The surface covered by the binder was a largely hydrophobic patch of loops and helices, rich in aromatic side chains and dotted with charged ones. It belonged to a cysteine-rich small domain-containing protein from Coriobacteriaceae, which a 65-residue minibinder engaged mainly through its first two helices.

Target sequence: MISSCPPRTSPRCAASRRREERAMELPETQNYRFFNHAACEFYPCHDMPAEDLNCLFCFCPLYALGPDCGGNPRYVGEKDDIKDCSACTVPHRRENYDWIMQQFSRIQEVAKRSS

Starting binder sequence: PPELTEQEMMVLAVALEIQTAAKTRRRNPRPLRKFIEAFEQHLEEQGDPHLVELFREMVREVMGR

Backbone model:
């Protein structure tokens, strides 16, 4: 990124490159898409490599969708009415980030009902 | 208002999971609080103060009632 053209070119070229580099000054990264919380008291909550264990959605944003969330919930409790996702790895798999985000309209719909 | 960026949608999705966890997991609030702190730190490390502020606003909204 910092390897710009100022040492080799005219001032006009340097100015043009600075505008383009300013527009792309911070390289777009995808680091925000992955978060491994190694300091978590329950780490590792699932048996998978640290580079695949994504904690962004540890509490699962699809949780409120009930049995049709697209994961692998288990219903427990005396009336089978407590959704238990402790064995579900779907939200923890780094590879599923895009799929989870594709469910965003469903997530927003749940959020609107809570108002 | 314009469409949300992917980063903003991710922050909103995390805020929703926090809200749901706060309403459904009442035994020990410490794991949720620790997650909120760690995720905020994760956002700070991305260097985008807008996402940090968005997350803080969302947490206040979903946790404040």
């Amino acid at each position: 990124m910092i390897s710009s053209c100022p040492p080799r070119t005219s001032p006009r070229c340097a100015a043009s490159r600075r505008r383009e580099e300013r527009a792309m000054e911070l390289p777009e990264t995808q680091n925000y898409r992955f978060f491994n919380h190694a300091a978590c008291e329950f780490y590792p909550c699932h048996d998978m490599p640290a580079e695949d264990l994504n904690c962004l959605f540890c509490f699962c944003p699809l949780y409120a969708l009930g049995p049709d969330c697209g994961g692998n919930p288990r219903y427990v409790g005396e009336k089978d009415d407590i959704k238990d996702c402790s064995a579900c790895t779907v939200p923890h798999r780094r590879e599923n980030y895009d799929w989870i985000m594709q469910q965003f309209s469903r997530i927003q719909e749940v959020a609107k009902r809570s108002s | 208002p314009p469409e949300l960026t992917e980063q903003e949608m991710m922050v909103l999705a995390v805020a929703l999971e926090i809200q749901t966890a706060a309403k459904t997991r009442r035994r020990n609030p410490r794991p949720l609080r620790k997650f909120i702190e760690a995720f905020e730190q994760h956002l700070e490390e991305q260097g985008d103060p807008h996402l940090v502020e968005l997350f803080r606003e969302m947490v206040r909204e979903v946790m404040g009632r």

All structures were computed, and every effect on binding was a prediction drawn from them rather than a measurement. Each candidate was made from the incumbent, the best design up to that point.

With M9K, the binder was expected to bind more tightly. In its first helix, Met9 had only grazed target Met101 and Phe104, whereas Lys9 lay against Phe104, perhaps because lysine's long methylene chain and positive tip suit an aromatic ring. This candidate became the incumbent.

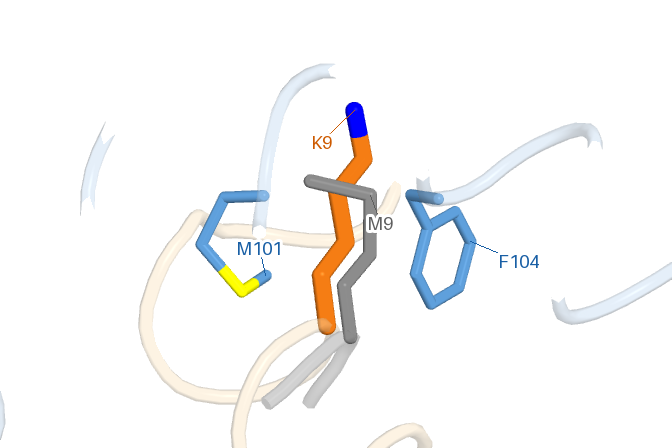
M9K beside target Met101 and Phe104, with the old side chain gray, the new one orange and target residues blue. These views use one predicted model apiece and draw its polar contacts as dashes; only those that persist from model to model count as bonds in the text.

Taken on its own, P49M appeared roughly neutral for predicted binding and was not kept. Neither proline nor methionine at this third-helix position made lasting contact with the target.

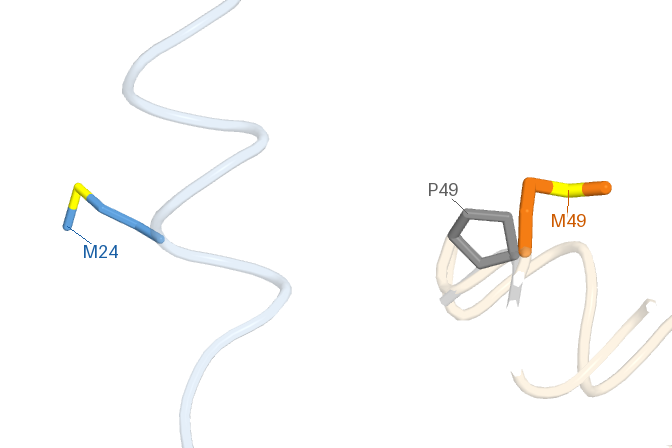
P49M with target Met24.

If E17Y, D48N and L51I were made, the binder was predicted to bind worse. In the first helix, Tyr17 kept the packing of Glu17 but exchanged hydrogen bonds to the backbone of target Cys58 and Phe59 for one to that of Leu56. In a binder loop, Asn48 gave up the aspartate's salt bridge to target Arg22 and its contact with Leu26, while position 51 stayed off the interface. Either polar change could have contributed, and the incumbent stood.

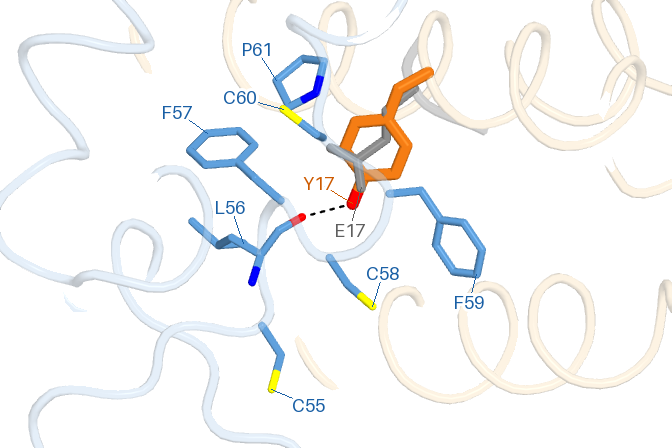
E17Y along the target segment from Cys55 to Pro61.

Introduced together, Q7K, A13S and T20F were about neutral for computed binding and were set aside. Lys7 met target Tyr32 as glutamine had, and Ser13 made only glancing contacts. Phe20 left the threonine's partner, target Tyr63, for Pro61, Ala64, Ile107, Val110 and Ala111, but this broader hydrophobic contact brought no net gain in this combination.

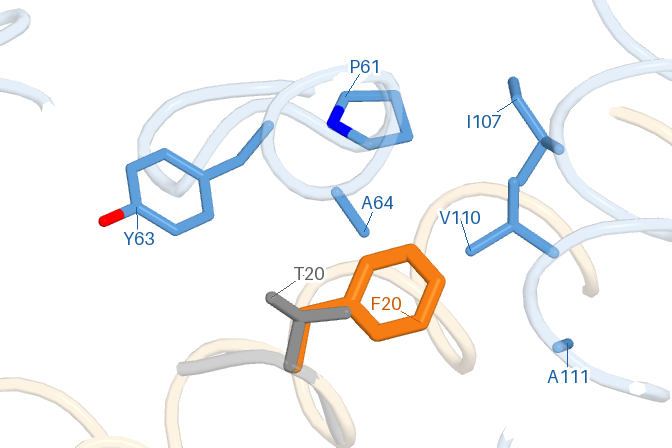
T20F among target Pro61, Tyr63, Ala64, Ile107, Val110 and Ala111.

In the variant carrying L12I, T20H and R27Y, the binder's modelled hold was far stronger. His20 retained target Tyr63 and added Ala64, Ile12 retained target Phe104 but lost Gln108, and loop position 27 remained unengaged. Elsewhere, binder Ala13 reached target Pro61, binder His42 bonded to the backbone of target Tyr32, and binder Glu17 traded target Phe57 and Cys58 for Tyr63. A compact histidine ring may have suited the neighbouring tyrosine, although no replacement could be credited separately. All three joined M9K in the incumbent.

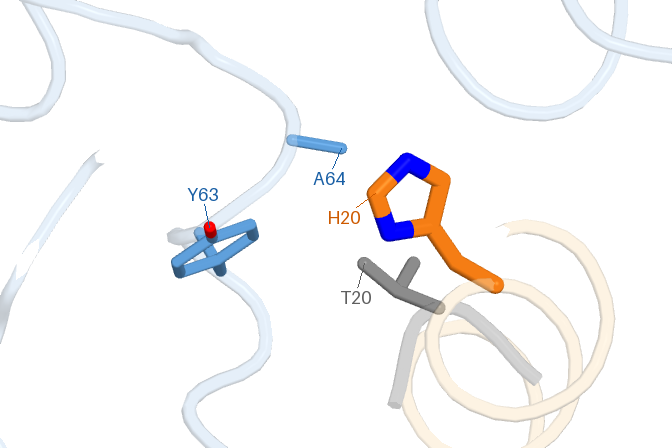
T20H beside target Tyr63 and Ala64.

With M10L, E17M and Q46N, the binder was expected to bind less tightly, and none was retained. Met10, in the first helix, had nestled among target Tyr32, Leu56, Phe57, Tyr97 and Met101, and the shorter leucine missed Tyr97. Met17 exchanged target Tyr63 for Phe57, while Asn46, in the second helix, lost the hydrogen bond to the backbone of target Tyr32. Reduced reach at positions 10 and 46 was one plausible cause.

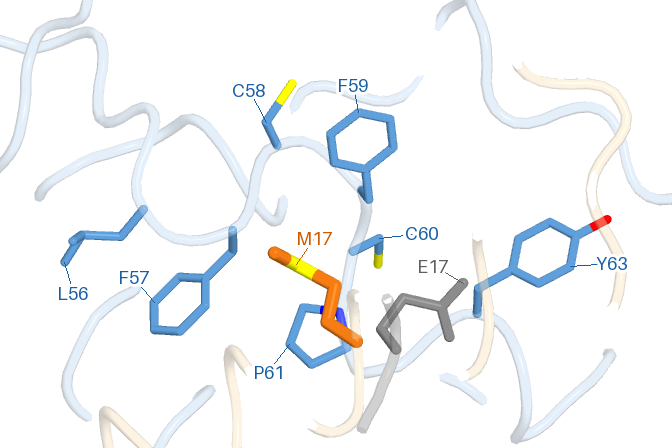
E17M near target Phe57, Phe59, Cys60, Pro61 and Tyr63.

Taken together, I12M, F35L and D48L appeared to disfavor predicted binding and were discarded. Met12 still met target Phe104, Leu35 in the second helix still met target Cys58 and Phe59, and Leu48 gained target Tyr32. The cost may have been indirect, since binder Glu6 stopped packing against target Tyr32 and Tyr97, and binder Met10 parted from target Phe57.

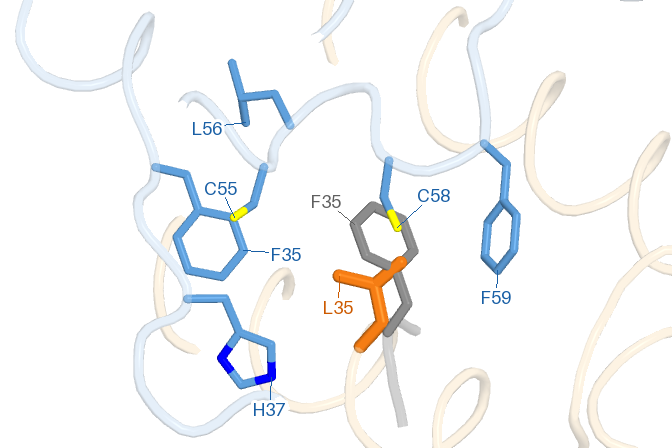
Binder F35L near the target's own Phe35, Cys58 and Phe59.

If K9N, E17D and Q46H were made, the binder was predicted to bind far worse. Asn9 merely brushed target Phe104, Asp17 lost target Cys60 and Tyr63, and His46 lacked the bond to the backbone of target Tyr32. Aspartate preserved the charge at position 17, so its lost contacts suggested a role for length, though its share of the decline was unknown. The incumbent was retained.

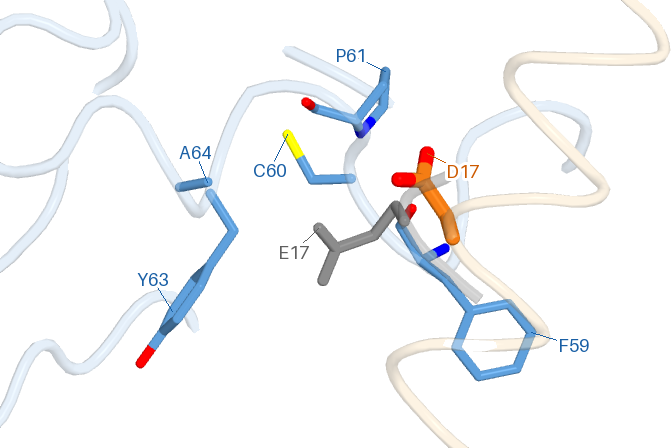
E17D beside target Phe59, Cys60, Pro61 and Tyr63.

Introduced into this binder, A38Q was an essentially neutral change for computed binding and was not adopted. From the second helix, glutamine touched target Phe35 and His37 just as alanine had, its extra length finding no new partner.

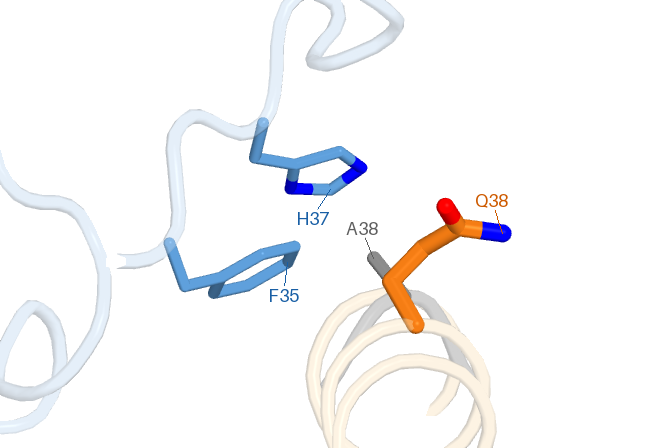
A38Q against target Phe35 and His37.

In the variant with E17Y, R30L and D48Q, the modelled hold was weaker, and the incumbent remained. Tyr17 kept the glutamate's partners, but binder His20 lost target Tyr63, possibly through crowding by the new ring. Leu30, in the second helix, could not reproduce the arginine's salt bridge to target Glu41, and Gln48 lost a faint contact with target Leu26.

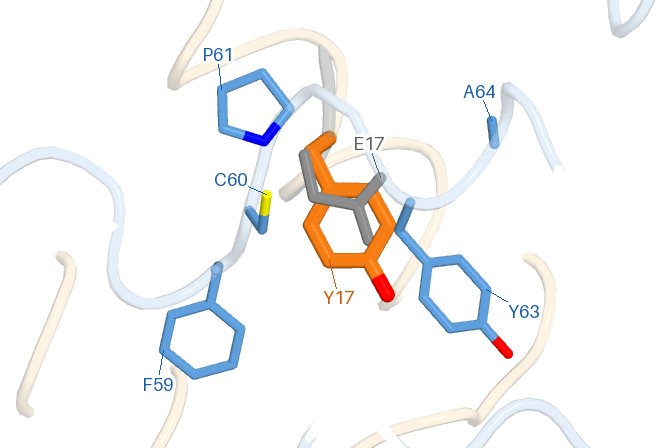
E17Y with target Phe59, Cys60, Pro61, Tyr63 and Ala64.

With E6W, Q7Y and Q46T, the binder was expected to bind less tightly. Early in the first helix, Glu6 had formed hydrogen bonds to target Tyr32 and Tyr97 and a salt bridge to Arg33, whereas tryptophan found no stable partner. Thr46 also lost the bond to the backbone of target Tyr32. These losses apparently outweighed both Tyr7's added contact with target Pro27 and the removal of a like charge near target Asp98. The candidate was dropped.

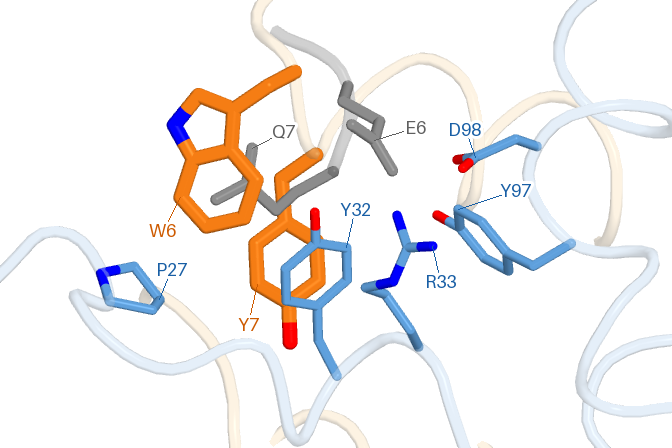
E6W and Q7Y near target Pro27, Tyr32, Arg33, Tyr97 and Asp98.

As a group, M10R, R26E and F35P appeared to disfavor predicted binding severely and were rejected. The binder could not be placed reliably, so its new contacts were unknown. Arginine would have brought charge into the hydrophobic site of Met10, and proline could have distorted the second helix while removing a ring from target Cys58 and Phe59. The binder's loop residue Arg26 had held no lasting contact.

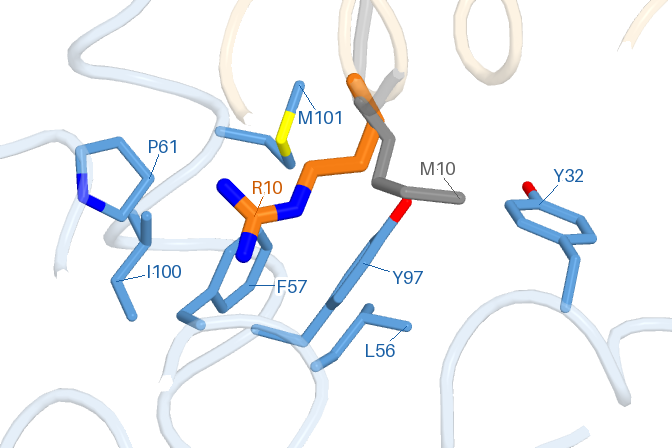
M10R, laid onto the incumbent's pose, among target Tyr32, Leu56, Phe57, Tyr97 and Met101.

If M10I, E17L and R26S were made, the binder was predicted to bind far worse. Ile10 lost target Phe57, Leu17 lost target Cys60 and Tyr63, and Ser26 stayed unengaged. Binder Leu4 and Ile12 also came away from target Phe104, suggesting that the branched replacements seated the first helix less well despite being hydrophobic. None was carried forward.

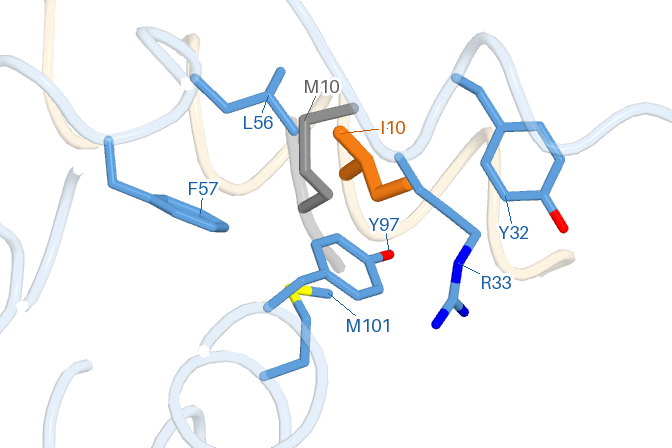
M10I among target Tyr32, Leu56, Phe57, Tyr97 and Met101.

Introduced alone, A13M was about neutral for computed binding and was not kept. Methionine extended the alanine's contact with target Pro61 to Ile100, Met101 and Phe104. There was evidently room for it, but the contacts did not explain the absence of a gain.

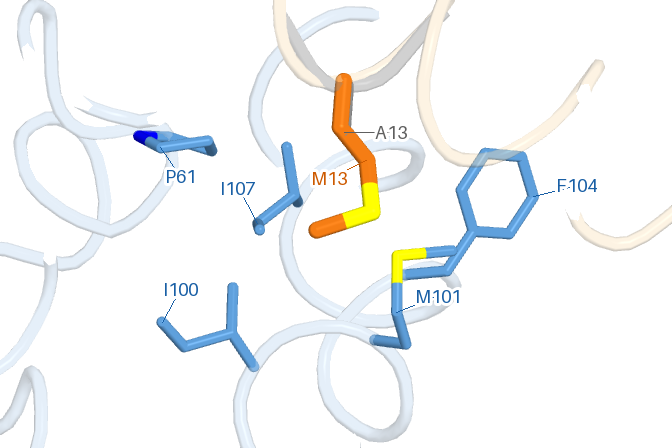
A13M beside target Pro61, Ile100, Met101 and Phe104.

In the L32K variant, the modelled hold was essentially unchanged, and the incumbent stood. This second-helix position left target Phe59 for Phe42 and formed a salt bridge to Glu41. Binder Arg30 lost its own bridge to that glutamate, so one ion pair seemed simply to have displaced another.

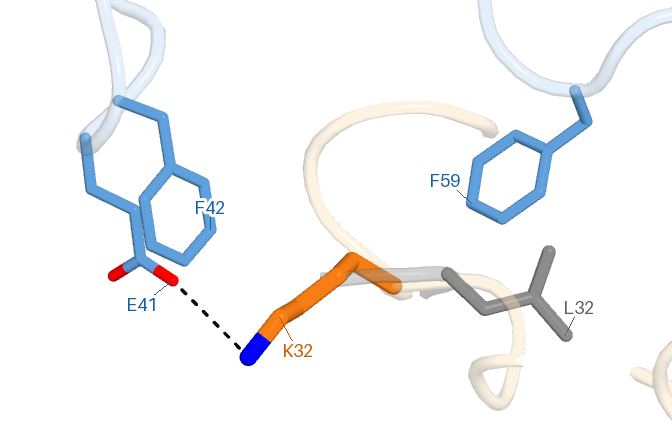
L32K with target Glu41, Phe42 and Phe59.

With A13M, K23E and D48E, the binder was expected to bind far less tightly. Met13 again spread over hydrophobic target residues, but Glu23, late in the first helix, lost the lysine's hydrogen bond to the backbone of target Ser114, and Glu48 made no lasting contact. Since A13M alone had been tolerated, the charge reversal at position 23 was a plausible cause, although D48E or a combined effect could not be excluded. The candidate was discarded.

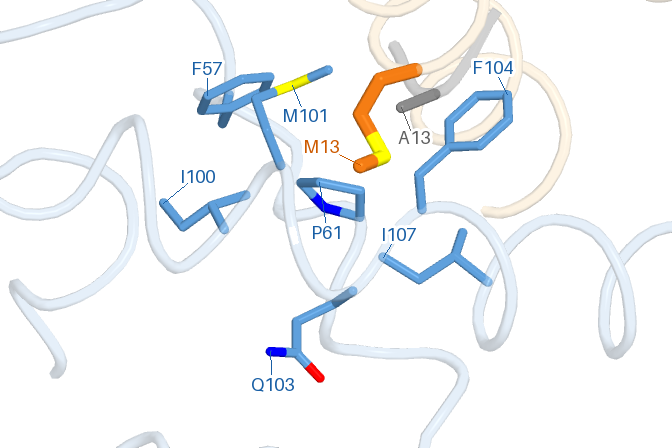
A13M among target Phe57, Pro61, Ile100, Met101, Phe104 and Ile107.

Taken on its own, P31W appeared roughly neutral for predicted binding and was not adopted. In the second helix, tryptophan kept target Phe42 and added Cys58 and Phe59. The salt bridge from binder Arg30 to target Glu41 disappeared, perhaps cancelling the extra packing.

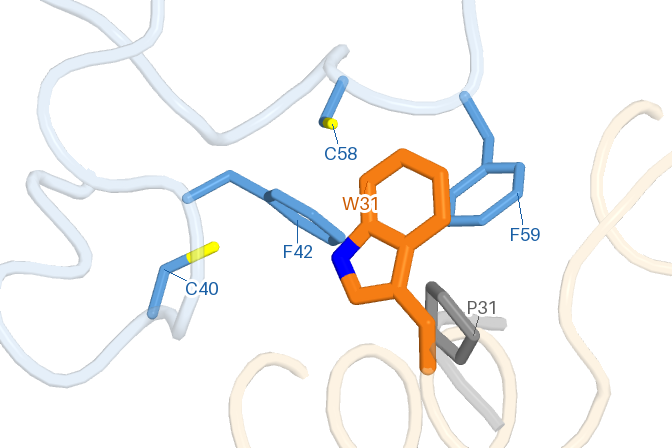
P31W beside target Cys40, Phe42, Cys58 and Phe59.

If F35L, F39Y and D48H were made, the binder was predicted to bind far worse, so the incumbent remained. Leu35 kept target Cys58 and Phe59, Tyr39 kept target Leu56, and His48 only skimmed target Tyr32, which hardly explained so large a decline. A smaller side chain and an added hydroxyl may have shifted the second helix, since binder Arg30 lost its salt bridge, and binder His42, along with Glu6, stopped packing against target Tyr32.

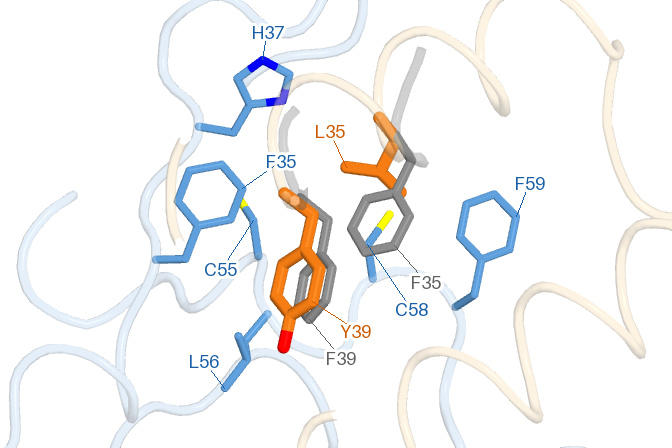
Binder F35L and F39Y near target Phe35, His37, Leu56, Cys58 and Phe59.

The best design overall carried M9K, L12I, T20H and R27Y. Its interface was modelled with confidence, and it was predicted to bind far better than the starting binder.

Final binder sequence: PPELTEQEKMVIAVALEIQHAAKTRRYNPRPLRKFIEAFEQHLEEQGDPHLVELFREMVREVMGR

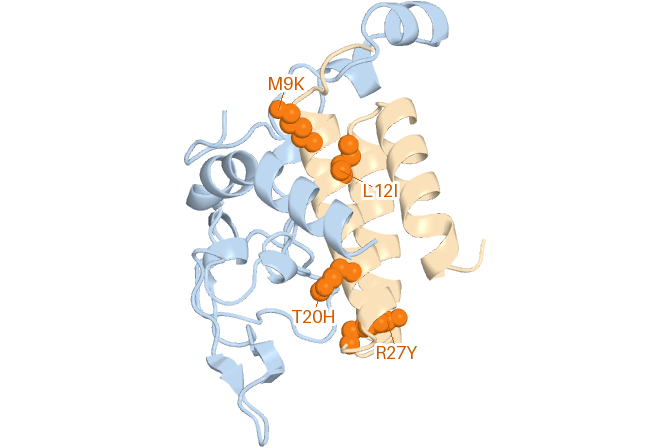
The final complex, with the target pale blue, the binder pale orange and the side chains of M9K, L12I, T20H and R27Y as orange spheres.

The predictions favored a first helix combining hydrophobic packing with polar side chains of sufficient reach. Binder Glu6 engaged target Tyr32, Arg33 and Tyr97, and the unbranched Met10 filled the adjacent hydrophobic site. Binder Lys9, the only gain isolated to one replacement, shared target Phe104 with Ile12, while binder Glu17 and His20 covered the stretch from target Phe59 to Ala64. The favored second helix offered the rings of Phe35 and Phe39 to target Leu56, Cys58 and Phe59, and a positive charge to target Glu41. Binder Lys23 and Gln46 supplied hydrogen bonds to the target backbone.

Added bulk at binder positions 13, 31 and 38 was tolerated without predicted benefit. The changes to avoid were those that removed the polar links or altered binder Met10, Glu17, Phe35 or the more peripheral Asp48, with the caution that every predicted loss came from several replacements made together.